A lone tryptophan sits in a loop of this target, a DUF192 domain-containing protein from Alphaproteobacteria, near a short helix. The binder is a 126-residue nanobody. Every structure and binding outcome here is computed, and nothing has been measured.

Target: MILHTASGVHRIDIEVAESDQEKAYGLMFRRSLGDDQGMLFPYPTAHEITMWMRNTFIPLDMIFIRADGIVHRVETDTEPHSERIIGSQGDVTGVLEMKAGSARRLGIKPGDRVEHSHFKAAAKR

Starting nanobody: QVQLQESGGGLVAAGGSLRLSCAASGNTSGILVFGWYRQAPGKERELVASINFRGKIDYADSVKGRFTISRDNAKNTVYLAMASLKPEDTAVYYCAAVVLVEGSHNYHPLGAEDYWGQGTQVTVSS

Folding the sequences together gives this model.
């Protein structure tokens, strides 16, 4: 996955959560995540997406991505083990989870562009 | 809707071995992960090993190379083989499961519930 931010172009090594089971499991029980690693949660149709930190040991940054690959919203420094519902606050087709601090380090902001086949395939209809 | 029953705990000398079992019953088709936790006196409960629905395994650093988690899908049973046991491994060991909640479609992503066994005592004599 490629991120285009004000600070430059960044390659992220991602795991992809395709099935409902993979999405529900997510990053649960993960003890560490590398600086340029993340998990992508792809969805077939644009809608409000909610996430939580249940059974999640490490704090995360959550990056909500529209169908055209544009970053919609960033939630930073999520609380481990929290059952608070974190929403996309708009229609998105993907969520990228990275370890907390990644959005600040990479300069990820709303309006930034994400390159991945999931978004490119949905963006030009 | 999932019940978990641990067995195989007991007293063992340092350097010895034990094998814990956790039998799952009820609606087991939605189990996302089995975890073995332990709680020593005066300490917080810690995850020592897990195996997910795809067979991905994780271990706490304190048990790596000594403990092995495995799963028998036909019996809905998860095992913890403990070798080279140390006095600091003395704890109550709990089996836990995280289960996908069917019918939670008004949540995105889908809901999950945690289930716990009663625990089994492991005591390692010095």
């Amino acid at each position: 996955m490629i991120l285009h931010t004000a600070s430059g172009v960044h390659r992220i090594d991602i795991e992809v959560a395709e099935s409902d089971q993979e999405k529900a499991y997510g990053l649960m029980f993960r003890r560490s995540l590398g600086d340029d690693q993340g998990m992508l949660f792809p969805y077939p149709t644009a809608h409000e997406i909610t996430m939580w930190m249940r059974n999640t040991f490490i704090p995360l940054d959550m990056i909500f991505i529209r169908a055209d690959g544009i970053v919609h919203r960033v939630e930073t420094d999520t609380e481990p083990h929290s059952e608070r519902i974190i929403g996309s606050q708009g229609d998105v087709t993907g969520v990228l989870e990275m370890k907390a601090g990644s959005a600040r380090r990479l300069g990820i902001k709303p309006g930034d562009r994400v390159e991945h086949s999931h978004f490119k395939a949905a963006a030009k209809r | 809707q999932v019940q978990l029953q641990e067995s195989g705990g007991g007293l063992v000398a340092a350097g010895g071995s034990l094998r814990l079992s956790c039998a799952a019953s009820g609606n087991t088709s939605g189990i996302l992960v089995f975890g073995w936790y332990r709680q020593a006196p005066g300490k917080e409960r810690e995850l020592v090993a897990s195996i997910n629905f795809r067979g991905k395994i994780d271990y706490a650093d304190s048990v790596k190379g000594r403990f092995t988690i495995s799963r028998d899908n036909a019996k809905n049973t998860v095992y913890l083989a403990m070798a080279s046991l140390k006095p600091e491994d003395t704890a109550v060991y709990y089996c836990a499961a995280v289960v996908l909640v069917e019918g939670s479609h008004n949540y995105h992503p889908l809901g999950a519930e945690d289930y716990w066994g009663q625990g089994t005592q492991v005591t390692v004599s010095s």

Numbering runs sequentially along each chain, without an antibody scheme. Each round changes the parent, the best nanobody so far, and only an improvement replaces it.

## Round 1: CDR3

Tyr107→Gly/His108→Gly/Ala112→Thr alters a starting design with no reliable pose, so the old contacts are unknown. Predicted affinity improves, and this becomes the parent. Thr112 hydrogen-bonds to target Arg54, including through its backbone, while both glycines graze target Thr50. Shedding bulk may let the loop approach, but the changes aren't separated.

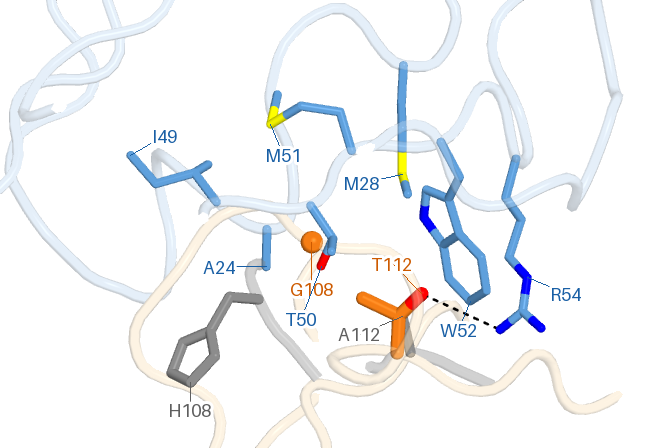
His108→Gly/Ala112→Thr near target Thr50, Trp52 and Arg54, with old side chains gray, new ones orange and target residues blue. Throughout, dashed lines are the polar contacts of just the one model drawn; the text follows the consensus of the predictions, so the two can differ.

## Round 2: CDR2

Arg54→Lys/Lys56→Arg swaps two basic residues, the first salt-bridged to target Glu22, the second near target Arg30. The pair is worth a look, because it improves modelled binding, and it carries forward. Lys54 keeps the bridge, and Arg56 now packs against Arg30. Arginines can stack despite their like charges, which may explain the gain.

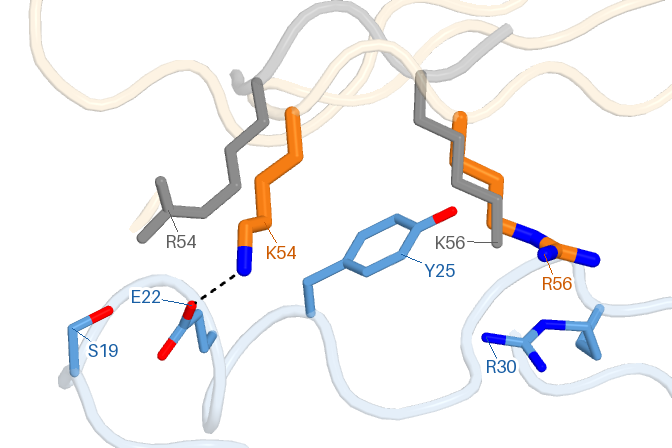
Arg54→Lys/Lys56→Arg beside target Glu22, Tyr25 and Arg30.

## Round 3: CDR3

Pro109→Leu/Gly111→Ile replaces a proline lying on target Thr50, Met51, Trp52 and Ile85, and a glycine skimming that tryptophan. The variant shows far better predicted binding and becomes the parent. Leu109 covers the same patch and adds a backbone hydrogen bond to Thr50, plausibly using the amide hydrogen that proline lacks. Ile111 makes no lasting contact, so leucine is the likelier contributor.

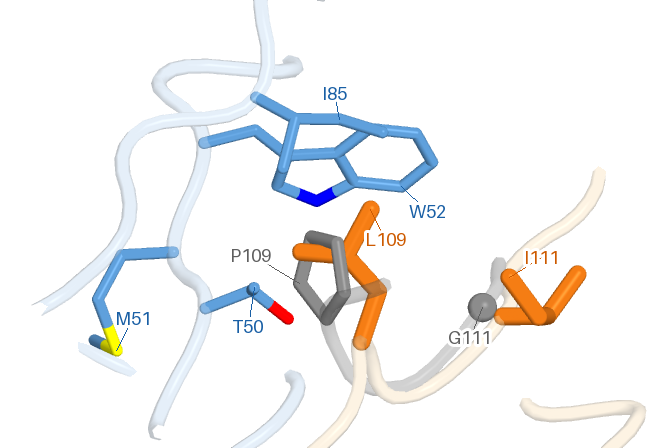
Pro109→Leu/Gly111→Ile with target Thr50, Met51, Trp52 and Ile85.

## Round 4: CDR2

Asn52→Arg/Phe53→Pro changes two residues resting on target Tyr25, with the phenylalanine also reaching target Gln21 and Glu22. This appears to impair modelled binding severely. No dependable pose remains. Arginine may crowd the helix, while proline removes an aromatic surface and could distort CDR2.

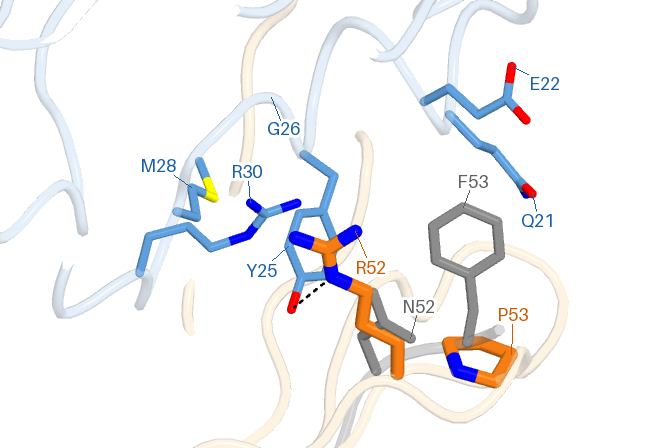
Asn52→Arg/Phe53→Pro near target Gln21, Glu22 and Tyr25.

## Round 5: CDR1 and CDR3

Leu32→Thr/Leu100→Tyr/Leu109→Tyr replaces two leucines around target Gln21 and one on the tryptophan patch. Predicted affinity is badly compromised. Thr32 and Tyr100 still contact the helix, but Tyr109 keeps only target Thr50, and binder Gly107 loses its backbone bond to that threonine. The ring probably fits the patch poorly.

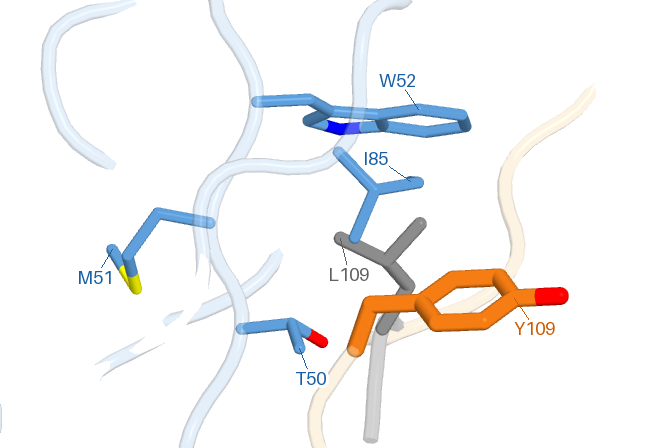
Leu109→Tyr with target Thr50, Met51, Trp52 and Ile85.

## Round 6: CDR2 and CDR3

Next is Asn52→Glu/Leu110→Val/Asp114→Thr. The asparagine touches target Tyr25, the leucine lies on target Asp20, Lys23 and Ala24, and the aspartate hydrogen-bonds to target Asn55. The combination deserves attention because it sharply impairs computed binding. The nanobody can't be placed reliably, perhaps because several anchors are disturbed together.

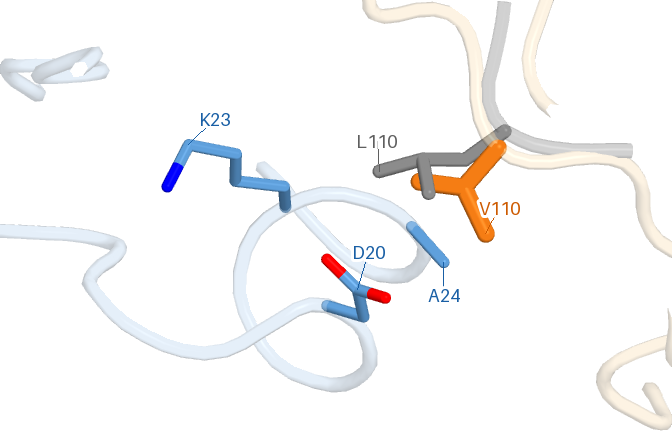
Leu110→Val beside target Asp20, Lys23 and Ala24.

## Round 7: CDR3

Asn106→Gln/Gly107→Tyr changes an asparagine brushing target His47 and Glu48, and the glycine bonded backbone to backbone with target Thr50. The variant shows essentially unchanged predicted binding, so the parent stays. Gln106 has no stable contact, and Tyr107 only grazes His47 and Glu48. The lost bond seems dispensable.

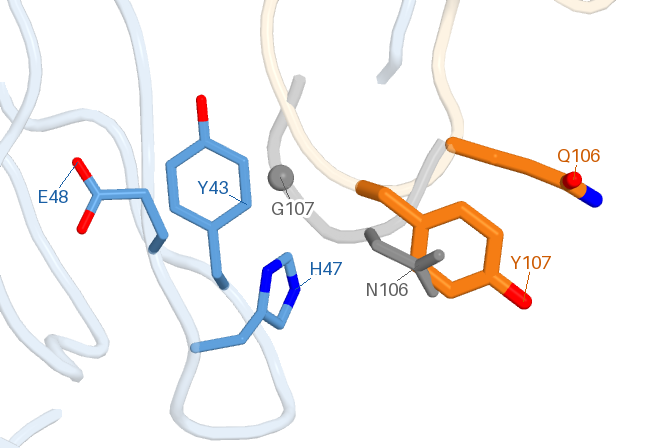
Asn106→Gln/Gly107→Tyr near target Tyr43, His47 and Glu48.

## Round 8: CDR3

Gly107→Asn/Leu109→Phe/Thr112→Trp enlarges residues whose backbones bond to target Thr50 or, for the threonine, target Arg54. It appears to weaken modelled binding greatly. No convincing pose emerges. Bulky rings may hold this stretch away from its partners.

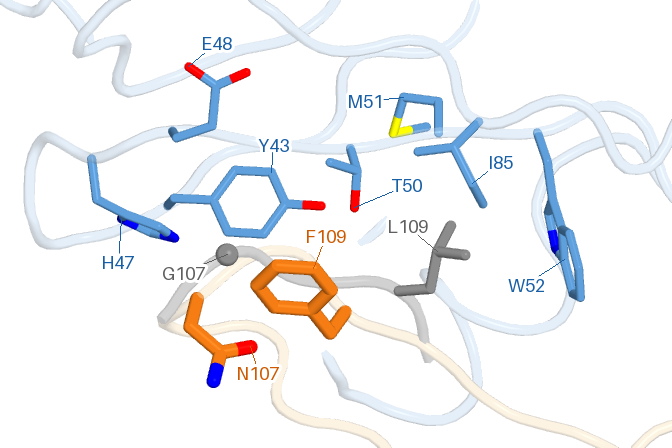
Gly107→Asn/Leu109→Phe near target His47, Thr50, Trp52 and Ile85.

## Round 9: CDR3

In Leu100→Tyr/Gly103→Gln, the outgoing leucine sits against target Asp20 and Gln21, and the glycine just reaches Asp20. Predicted affinity falls. Tyr100 trades Gln21 for target Ala24, while Gln103 remains peripheral. Leucine may simply fit this end of the helix better.

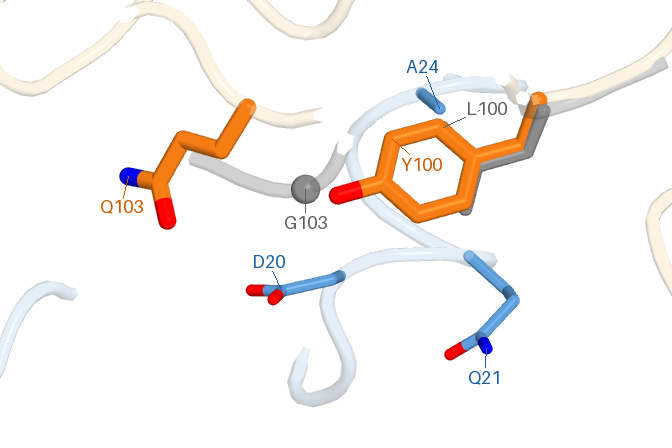
Leu100→Tyr/Gly103→Gln with target Asp20, Gln21 and Ala24.

## Round 10: CDR2 and CDR3

Asn52→Ile/Gly107→Trp revisits the asparagine on target Tyr25 and the glycine bonded to target Thr50. It is notable for reducing expected binding. Ile52 still touches Tyr25 and Trp107 meets target His47, but binder Val33 and Phe53 lose helix contacts. That loosening may outweigh new hydrogen bonds elsewhere.

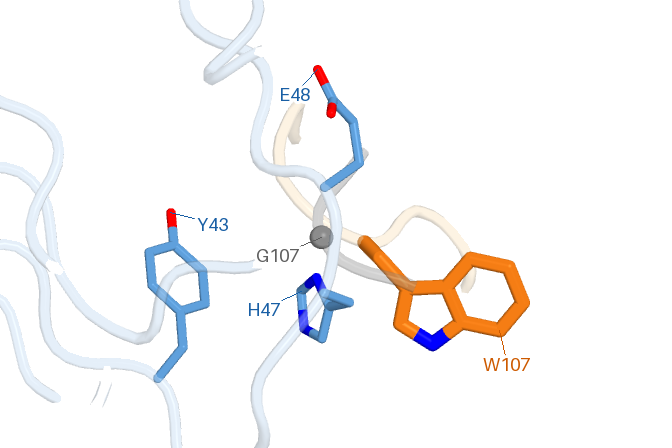
Gly107→Trp beside target Tyr43, His47 and Glu48.

## Round 11: CDR2 and CDR3

Ser50→Leu/Ser104→Thr replaces one serine against target Phe29 and another skimming target Asp20 and Tyr43. The variant shows about the same computed binding and isn't kept. Leu50 still meets Phe29, and Thr104 stays marginal. Contacts gained and lost elsewhere, including at target Arg31, may cancel out.

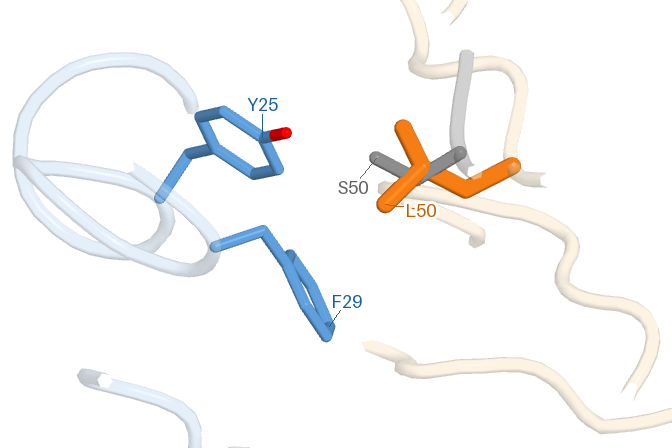
Ser50→Leu with target Tyr25 and Phe29.

## Round 12: CDR1 and CDR3

Val33→Ala/Gly103→Ser changes a valine against target Tyr25 and Phe29, and the glycine near target Asp20. It appears to improve modelled binding, giving a new parent. Ala33 keeps only Tyr25, Ser103 hardly touches Asp20, and binder Tyr59 loses a backbone bond to target Arg31. These contacts don't explain the gain.

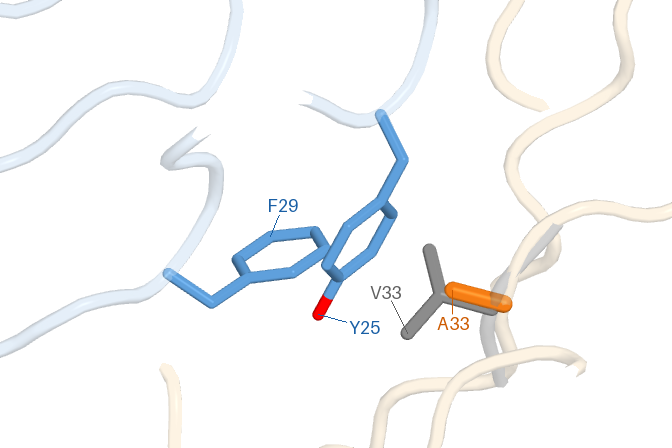
Val33→Ala with target Tyr25 and Phe29.

## Round 13: CDR2 and CDR3

Phe53→Leu/Arg56→Gln/Leu100→Trp alters two residues flanking target Gln21 and the arginine against target Arg30. Predicted affinity drops steeply. Leu53 and Trp100 keep Gln21 but lose target Glu22 and Asp20 respectively, and Gln56 bonds to target Glu15 instead. Binder Val98 also leaves target Met28, suggesting poorer seating overall.

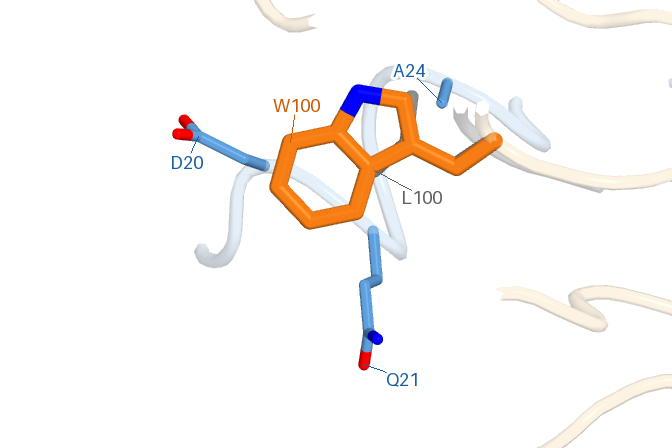
Leu100→Trp beside target Asp20, Gln21 and Ala24.

## Round 14: CDR3

Gly107→Leu/Asp114→Leu replaces the hydrogen-bond partners of target Thr50 and Asn55. It merits a look because it severely impairs predicted binding. The pose becomes uncertain. Since binder position 107 tolerates tyrosine, losing the aspartate is the stronger suspect.

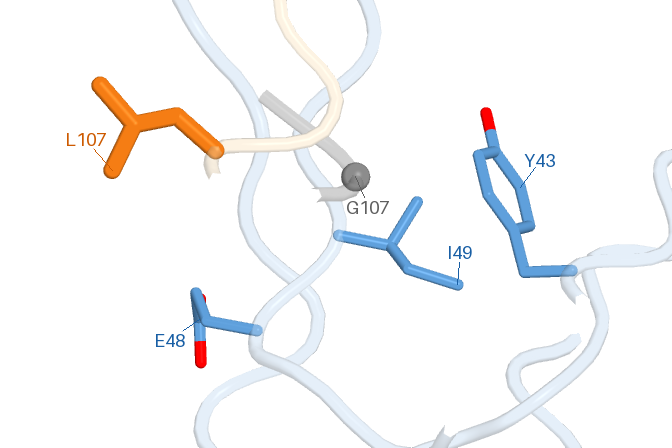
Gly107→Leu, overlaid on the parent's pose, near target Tyr43, Glu48 and Ile49.

## Round 15: CDR3

Leu109→Ser/Thr112→Ile changes the leucine on the tryptophan patch and the threonine bonded to target Arg54. The variant shows far poorer computed binding. Ile112 keeps the backbone bond and adds packing on target Ala24 and Trp52, but Ser109 disengages and binder Gly107 loses its bond. Giving up leucine's hydrophobic contacts probably dominates.

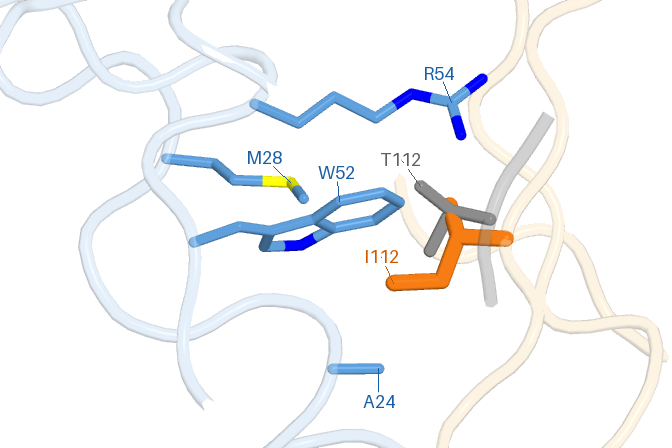
Thr112→Ile among target Ala24, Met28, Trp52 and Arg54.

## Round 16: CDR2 and CDR3

Tyr59→Glu/Gly107→Arg replaces a tyrosine grazing target Arg31 and the glycine paired with target Thr50. It appears to have little effect on modelled binding, and the parent stays. Both new residues make only glancing contacts, and binder Leu109 loses its Thr50 bond and its packing on target Met51 and Trp52. Why that costs so little is unclear.

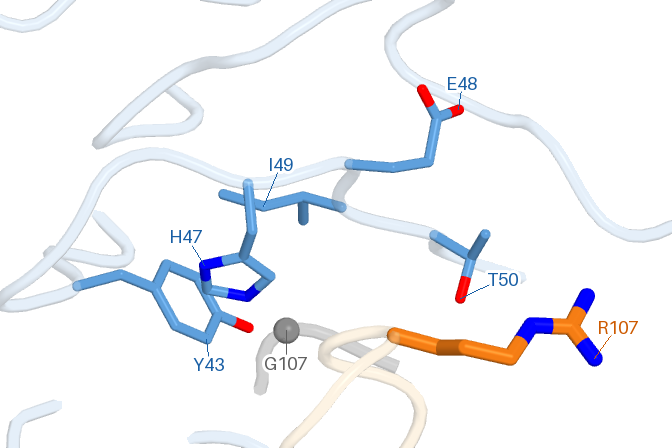
Gly107→Arg near target His47, Glu48 and Thr50.

## What this target wants

The best design comes from round 12, with a confident modelled interface and far better predicted binding than the start. It carries Val33→Ala/Arg54→Lys/Lys56→Arg/Gly103→Ser/Tyr107→Gly/His108→Gly/Pro109→Leu/Gly111→Ile/Ala112→Thr.

Final nanobody: QVQLQESGGGLVAAGGSLRLSCAASGNTSGILAFGWYRQAPGKERELVASINFKGRIDYADSVKGRFTISRDNAKNTVYLAMASLKPEDTAVYYCAAVVLVESSHNGGLLITEDYWGQGTQVTVSS

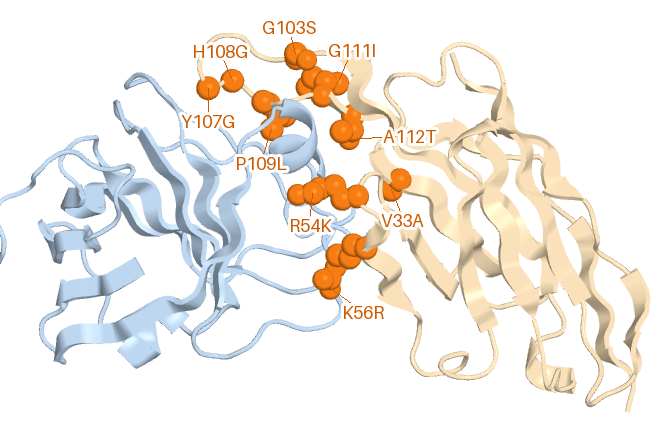
The final complex, with the target pale blue, the binder pale orange and side chains that differ from the start as orange spheres.

The predictions favor a binder that holds both the tryptophan loop and the helix. On the loop, that means an aliphatic Leu109 against target Met51, Trp52 and Ile85, backbone bonds from binder positions 109 and 112 to target Thr50 and Arg54, and a polar Asp114 for target Asn55.

On the helix, they favor binder leucines at 32, 100 and 110, an aromatic Phe53, compact Ala33 and Asn52 against target Tyr25, and a positive Lys54 opposite target Glu22. Binder Leu47 and Val98 cover the neighboring target Phe29, while binder positions 50, 104, 106 and 107 tolerate some variation.

They disfavor aromatic rings at binder positions 100 and 109, serine at 109, and replacing Asn52, Phe53 or Asp114. Every round combines changes, so each single-position preference remains an inference.